# Fitting a nanobody to the helical face of a YcxB-like protein

How can one binder satisfy a surface where aromatic and aliphatic side chains lie among charged ones? Burying nonpolar groups is generally favorable, but taking a charge out of water is costly unless it finds a partner. A helical site on a YcxB-like protein domain-containing protein from Bacillaceae poses this problem.

Target sequence: MSEIILLKATSSSKLKMAIENLSSEEWFRELYVDARYTHVFWHNNKIIKVLLVPANIELLKKDEKKAQEFIELVKDCSKK

Starting nanobody: QVQLQESGGGLVQAGGSLRLSCAASGYTISTNLNGWYRQAPGKEREFVAAILSNGNTAYADSVKGRFTISRDNAKNTVYLQMNSLKPEDTAVYYCAAFIESLSPSSSYWGQGTQVTVSS

Co-folded model of the target and the binder:
Amino acid sequence: MSEIILLKATSSSKLKMAIENLSSEEWFRELYVDARYTHVFWHNNKIIKVLLVPANIELLKKDEKKAQEFIELVKDCSKK
Amino acid sequence: QVQLQESGGGLVQAGGSLRLSCAASGYTISTNLNGWYRQAPGKEREFVAAILSNGNTAYADSVKGRFTISRDNAKNTVYLQMNSLKPEDTAVYYCAAFIESLSPSSSYWGQGTQVTVSS
């Protein structure tokens, strides 16, 4: 029980840090504040798995094609 | 429980200014996403401005340079300073929060405050 809670808290902290890191990018802030998409970042496993890998965060900040692909993924995941 | 209460709306002449306030209770604004959205008659609700937990802000293109979002963490209150108001800004303005710190994370909305800008 406590180990599961600690793992959940650690993942939530990493997710929040990733979101804060990406929020330096204007395209990311515009995506995240859109009420259609905000909850997806916290509840959709495909999105969360991308964000929990630090190398993906750096790639999203420097590669416009990867950033656009991620935007499309978020939009696709919000349709459910 | 989480509550958001907007105030400061009203009637103002074009070119004028208003300051909206959103008093929050039941959560801490400084560690969560807070924003303003608006809905004009016959239109969908649209994004206006947001302040992220780290203090970064975002604005709709239509309000950039005229509106400023801010917060007072000690009062647990979010503000929207609206300058150079236009008739097109006429809408019900809603304060909203996405509470990242809850499990599960969730969004909450106020009841809205009317802003009317006369030409």

All structures and binding outcomes here are computed, not measured. Numbering runs sequentially along each chain, with no antibody scheme. Mutated residues are always the binder's, and their contact partners the target's. Each candidate is compared with its parent, the best design so far.

## Ser53→Tyr/Thr57→Gln/Phe98→Asn/Ser105→Tyr

In CDR2, Ser53 hydrogen-bonds to target Glu20, and the Thr57 backbone to Arg29. In CDR3, Phe98 rests against Thr38, His39 and Trp42, while Ser105 meets Trp42 and His43. True or false: this candidate outperforms the parent.

Result: False, it is predicted to underperform badly. No reliable pose emerges, so no single mutation can be blamed.

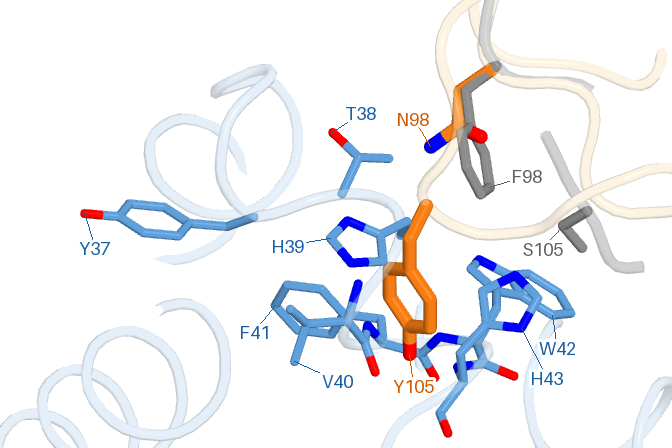
Ser105→Tyr and Phe98→Asn on the parent's pose, with old side chains gray, new ones orange and target residues, including Trp42 and His43, blue. The close-ups each come from a single predicted structure, whose polar contacts are dashed; only those that persist from model to model count as bonds in the text.

## Ala50→Trp/Leu52→Val/Asn54→His/Phe98→Thr

Besides Phe98, three CDR2 residues change: Ala50 touches target Val33, Leu52 grazes Ser23, Tyr32 and Val33, and Asn54 touches Glu20 and hydrogen-bonds to Ser23. Should these mutations raise or lower binding?

Result: Lower it sharply, the prediction says. The pose is uncertain, though tryptophan may be too large for alanine's space.

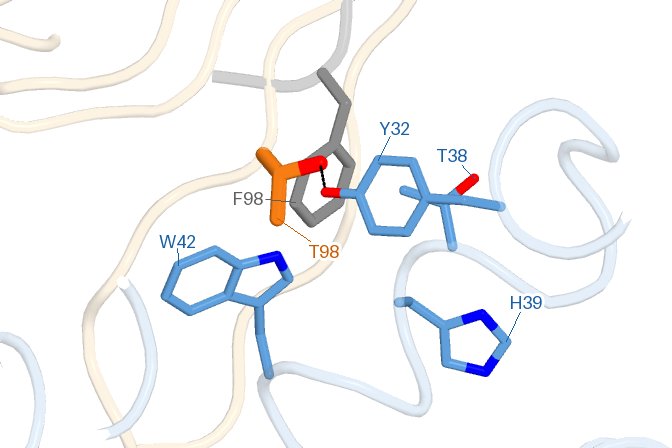
Phe98→Thr beside target Tyr32, Thr38, His39 and Trp42.

## Thr31→Tyr/Leu33→Asn/Leu52→His/Thr57→Glu

In CDR1, the Thr31 backbone hydrogen-bonds to target Lys16, and Leu33 covers Tyr32 and Val33, which Leu52 also grazes. Thr57 meets Arg29. Will the target be bound less tightly?

Result: Yes, far less tightly, as modelled, with no dependable pose. Polar replacements for both leucines may suit this nonpolar patch poorly.

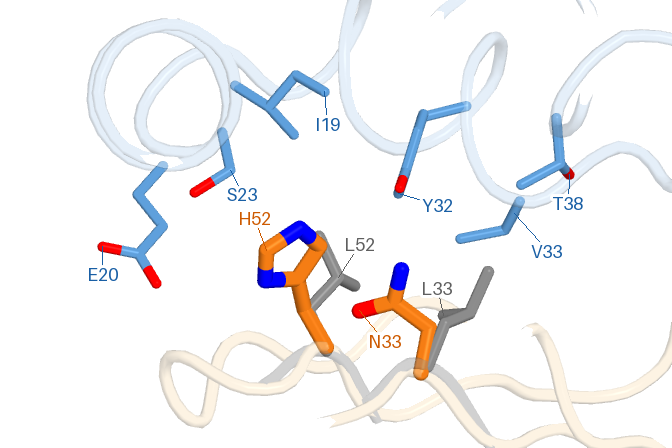
Leu52→His and Leu33→Asn on the parent's pose, near target Ser23, Tyr32 and Val33.

## Leu33→Ser/Glu100→Phe/Pro104→Tyr/Ser105→Tyr

CDR3's Glu100 forms a salt bridge with target Lys16, hydrogen-bonds to Tyr32 and touches Trp42. Pro104 and Ser105 lie by His43, and Leu33 by Tyr32. Do these mutations affect binding at all?

Result: Yes, they greatly weaken predicted binding. The complex is unresolved, and three new rings may crowd the loop.

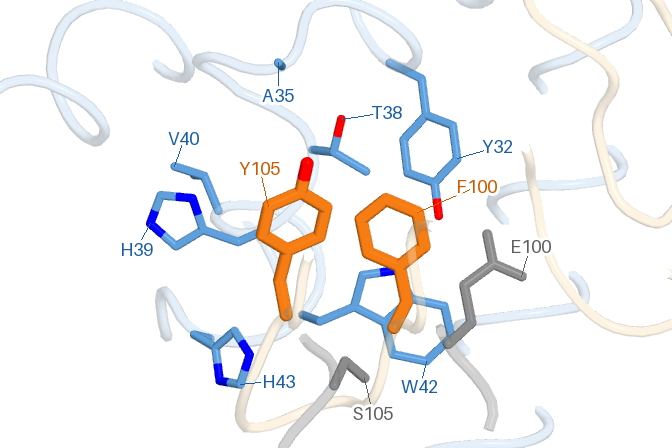
Glu100→Phe and Ser105→Tyr on the parent's pose, near target Tyr32, Trp42 and His43.

## Asn54→Arg/Glu100→Ser

Both original residues make polar links, Asn54 to target Ser23 and Glu100 to Lys16 and Tyr32. Is this pair affinity-enhancing, affinity-reducing or affinity-neutral?

Result: Strongly affinity-reducing, by computation. Disturbing those links may matter, but there is no trustworthy pose to check.

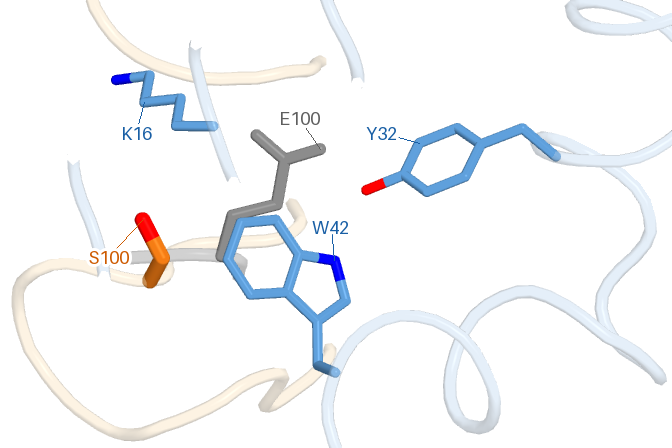
Glu100→Ser beside target Lys16, Tyr32 and Trp42.

## Pro104→Leu

Pro104 only brushes target His43. If the binder carries leucine here, does binding strengthen?

Result: No, it is expected to weaken greatly, and the pose becomes uncertain. So light a contact hardly explains this; proline's rigid ring may help shape CDR3.

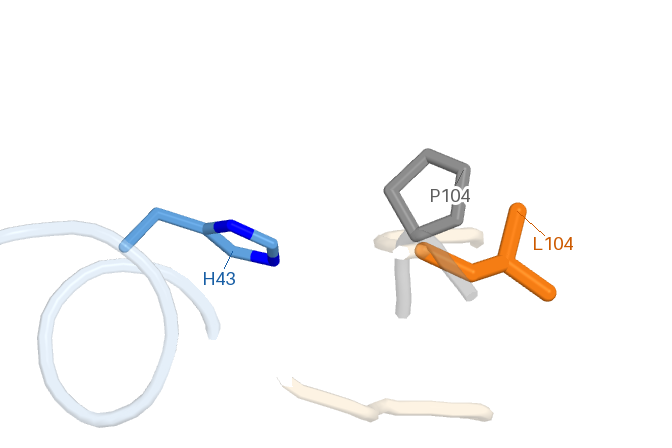
Pro104→Leu beside target His43.

## Glu100→Ile

Glu100 engages target Lys16, Tyr32 and Trp42. True or false: an isoleucine here outperforms the parent.

Result: False, predicted binding falls far below the parent's, without a settled pose. Isoleucine cannot replace the carboxylate's polar bonds, and in this setting apparently nothing compensates.

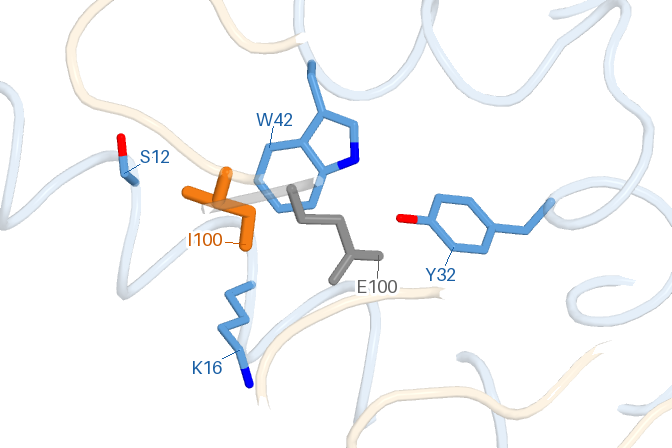
Glu100→Ile beside target Ser12, Lys16, Tyr32 and Trp42.

## Ala50→Gly/Ser53→Arg/Phe98→Gly/Glu100→Met

Ala50 meets target Val33, Ser53 bonds to Glu20, and Phe98 and Glu100 both touch Trp42. Should this set raise or lower binding?

Result: Lower it, most likely, and by a wide computed margin. The binder cannot be placed reliably; the two glycines may remove useful packing.

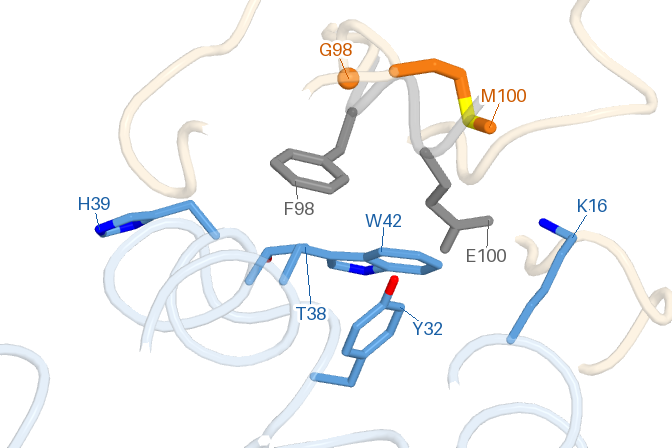
Glu100→Met and Phe98→Gly on the parent's pose, near target Lys16, Thr38 and Trp42.

## Thr31→Val/Ser105→Thr

Thr31 and Ser105 make backbone hydrogen bonds to target Lys16 and His43 respectively, and Ser105 touches Trp42. Will the target be held less tightly?

Result: Yes, much less tightly in the prediction, which yields no firm pose. The contacts do not explain why such modest changes cost so much.

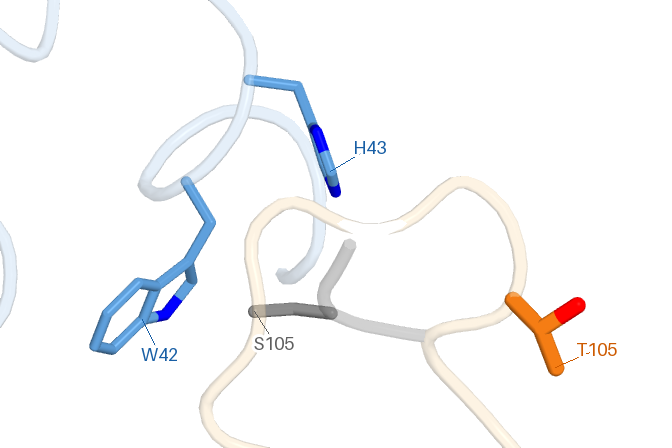
Ser105→Thr on the parent's pose, near target Trp42 and His43.

## Leu52→Asp

Leu52 just reaches target Ser23, Tyr32 and Val33. Does aspartate do anything to binding?

Result: Yes, modelled binding weakens severely, leaving the pose in doubt. A charge beside Tyr32 and Val33 would probably shed water without gaining a countercharge.

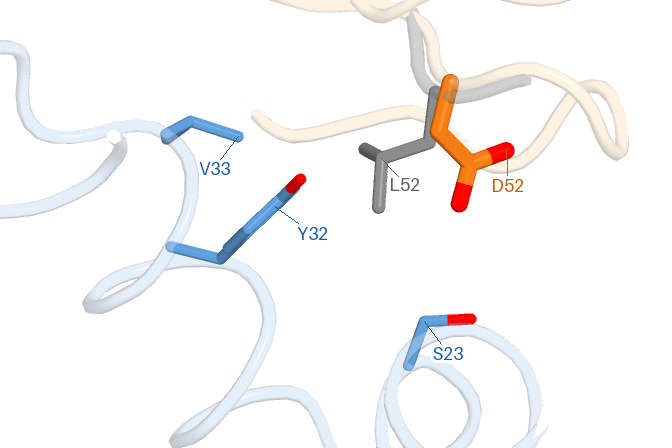
Leu52→Asp on the parent's pose, near target Ser23, Tyr32 and Val33.

## Ser53→Lys

Ser53 hydrogen-bonds to target Glu20. Is lysine affinity-enhancing, affinity-reducing or affinity-neutral?

Result: Heavily affinity-reducing, as predicted, with no credible pose despite the opposite charges. Tyrosine and arginine here also appear in losing candidates, so the position may need a small residue.

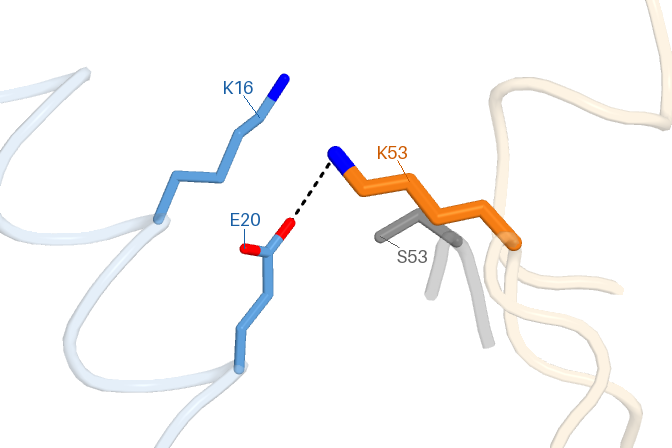
Ser53→Lys beside target Lys16 and Glu20.

## Phe98→Leu

The Phe98 ring lies against target Thr38, His39 and Trp42. With leucine instead, does binding get stronger?

Result: No, it is predicted to weaken. Leu98 touches target Ala35 and Thr38 but misses His39 and Trp42. Elsewhere, binder Ser53 loses its bond to Glu20 and Ser105 its packing against Trp42. Binder Ser103 gains a backbone bond to target His43, while binder Asp61 approaches the like-charged target Glu30. Leucine probably lacks the ring's reach.

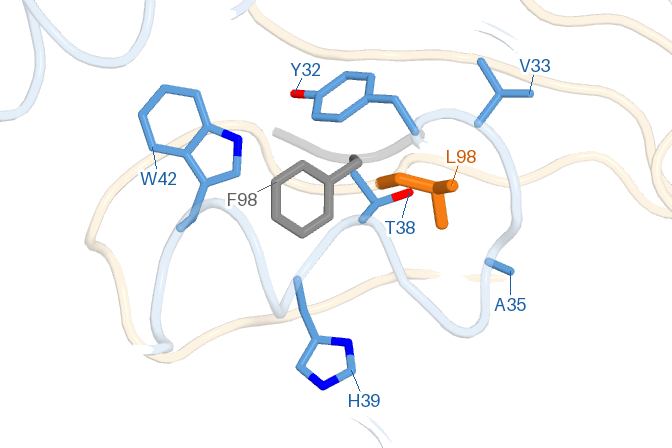
Phe98→Leu beside target Ala35, Thr38, His39 and Trp42.

## Asn54→Arg/Pro104→Gln

Asn54 contacts target Glu20 and Ser23, and Pro104 skims His43. True or false: this pair outperforms the parent.

Result: False, it is expected to underperform. Its pose is unclear, and contacts cannot explain why the loss is milder than with Pro104→Leu.

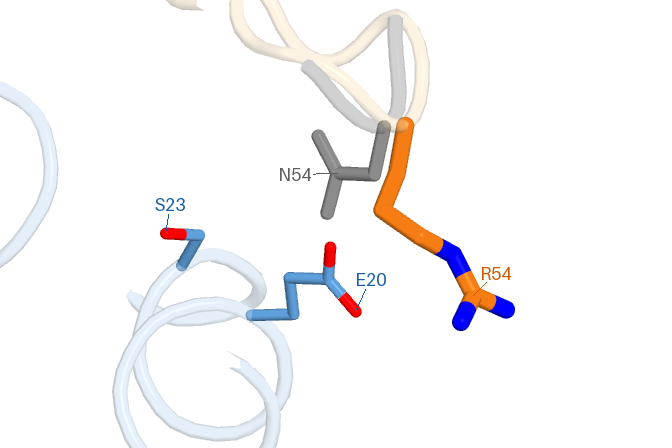
Asn54→Arg beside target Glu20 and Ser23.

## Leu33→Tyr

Leu33 sits against target Tyr32 and Val33. Should tyrosine raise or lower binding?

Result: Lower it steeply, according to the computation. No convincing complex forms, perhaps because the larger side chain does not fit.

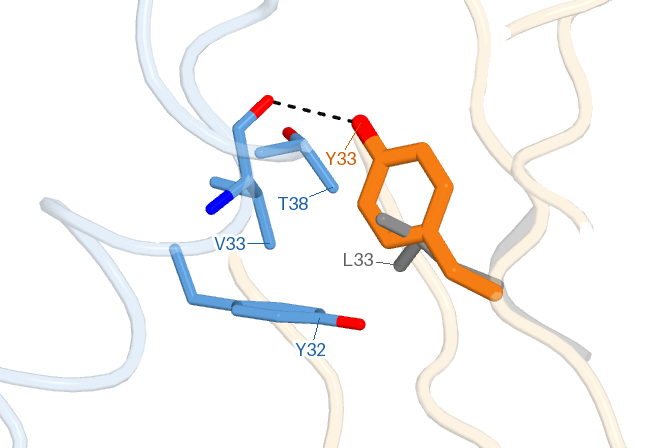
Leu33→Tyr beside target Tyr32, Val33 and Thr38.

## Ser106→Gly

The parent is still the starting nanobody, whose CDR3 residue Ser106 has no lasting target contact. Will the target be bound less tightly?

Result: No, more tightly, as predicted, and this candidate becomes the parent. Gly106 makes no steady contact either, and binder Ser105 stops packing against target Trp42. Contacts do not explain the gain; glycine may let the loop bend more comfortably.

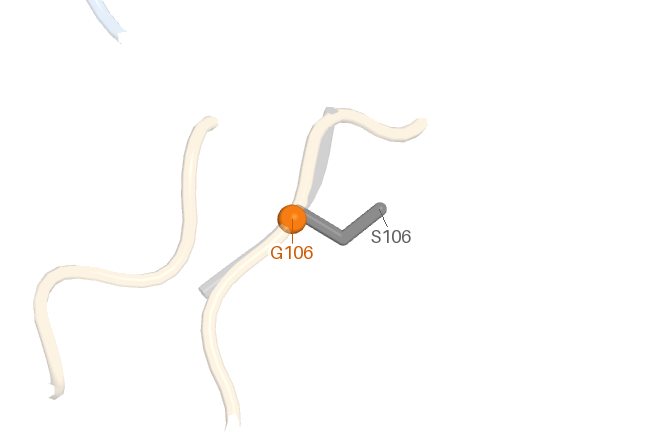
Ser106→Gly, with no target residue near enough to draw.

## Leu33→Thr/Leu52→Phe/Asn56→Ile/Ala58→His

In this parent, Leu33 touches target Tyr32. In CDR2, Leu52 grazes Ser23, Tyr32 and Val33, Asn56 hydrogen-bonds to Ser23, and Ala58 meets Val33. Does this set change binding at all?

Result: Yes, it strengthens modelled binding, and all four mutations carry forward. Phe52 settles against target Ser23, Arg29, Tyr32 and Val33. His58 hydrogen-bonds to Arg29 and lies against it and Glu30. Thr33 still touches Tyr32, while Ile56 makes only light contact.

Fuller packing plausibly outweighs the hydrogen bonds lost at binder positions 56 and 57, although this candidate cannot apportion credit.

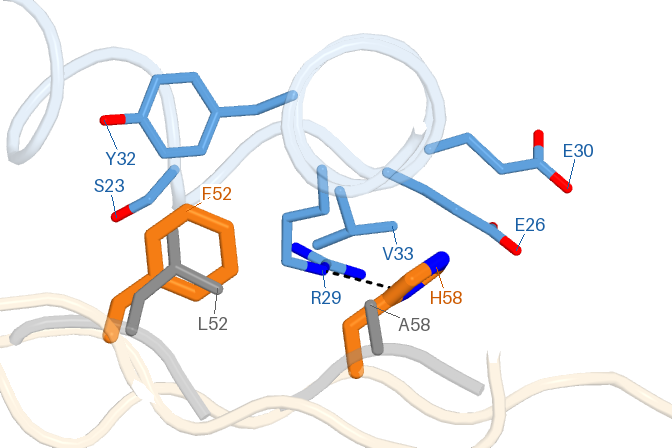
Leu52→Phe and Ala58→His beside target Ser23, Arg29, Glu30, Tyr32 and Val33.

## Glu100→Ile/Ser101→Asn

Glu100 retains its contacts with target Lys16, Tyr32 and Trp42, and its CDR3 neighbor Ser101 brushes Ser12 and Trp42. Is this pair affinity-enhancing, affinity-reducing or affinity-neutral?

Result: Affinity-enhancing in the prediction, making this the new parent. Ile100 nestles against target Leu15, Lys16 and Trp42. Binder Phe98 gains packing with Tyr32 and Trp42, and Ile56 with Arg29, though binder Thr31 and Lys64 lose their links to target Lys16 and Glu26.

Nonpolar contact may now repay the lost salt bridge at position 100. Because Glu100→Ile alone fares badly in the starting nanobody, the gain presumably depends on Asn101, the inherited mutations or both.

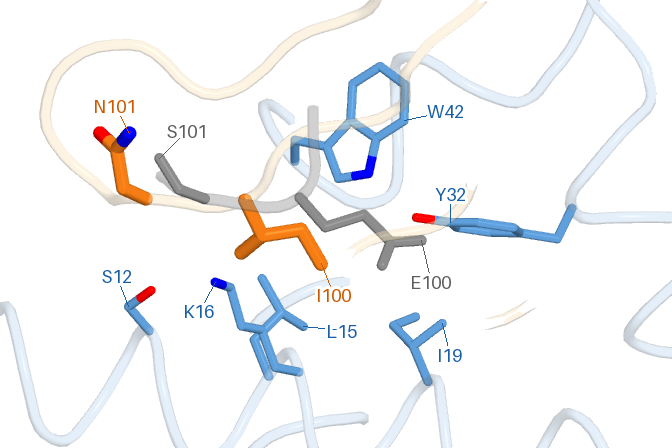
Glu100→Ile and Ser101→Asn beside target Ser12, Leu15, Lys16 and Trp42.

## Phe52→Leu

Phe52 spans target Ser23, Arg29, Tyr32 and Val33. If the binder carries its original leucine again, does binding strengthen?

Result: No, predicted binding weakens greatly, and the parent stays. No secure pose remains, suggesting that this interface relies on the broad ring to fill space that leucine leaves open.

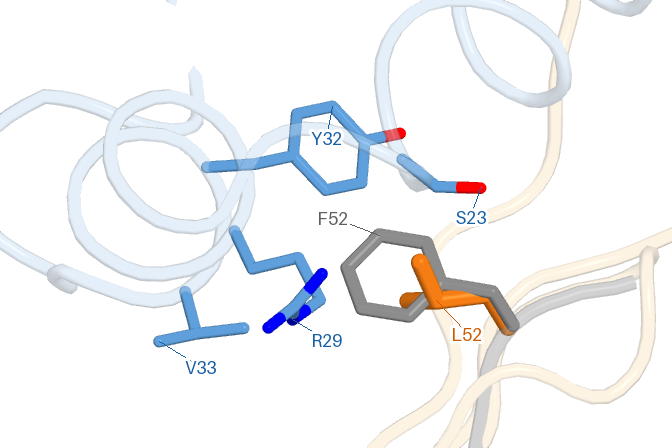
Phe52→Leu on the parent's pose, near target Ser23, Arg29, Tyr32 and Val33.

## What this target wants from a binder

The best design carries Leu33→Thr/Leu52→Phe/Asn56→Ile/Ala58→His/Glu100→Ile/Ser101→Asn/Ser106→Gly. It has a confidently modelled interface and is predicted to bind far better than the start.

Final sequence: QVQLQESGGGLVQAGGSLRLSCAASGYTISTNTNGWYRQAPGKEREFVAAIFSNGITHYADSVKGRFTISRDNAKNTVYLQMNSLKPEDTAVYYCAAFIINLSPSGSYWGQGTQVTVSS

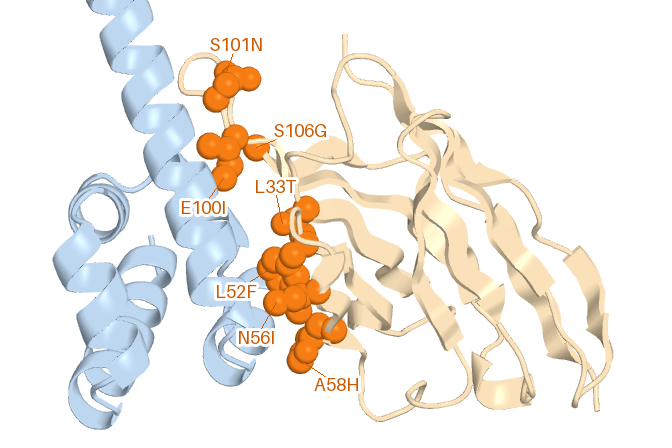
The final complex, with the target pale blue, the binder pale orange and the changed side chains as orange spheres.

The predictions favor aromatic rings at binder positions 52 and 98. Phe52 covers the target patch around Arg29, Tyr32 and Val33, while Phe98 meets Tyr32, Thr38 and Trp42. Leucine is a poorer substitute at either position where tested. Binder His58, hydrogen-bonding to target Arg29, and nonpolar Ile100, beside target Leu15 and Trp42, are supported only in combination with other mutations.

The favored design keeps small polar Ser53 and Asn54 facing target Glu20 and Ser23, and framework Tyr37 and Phe47 against target Val33. Binder Pro104 and Gly106 are also preferred, possibly for loop shape. The predictions argue against a negative charge at binder position 52, a bulky ring at 33 and a long basic side chain at 53, even with a target glutamate nearby.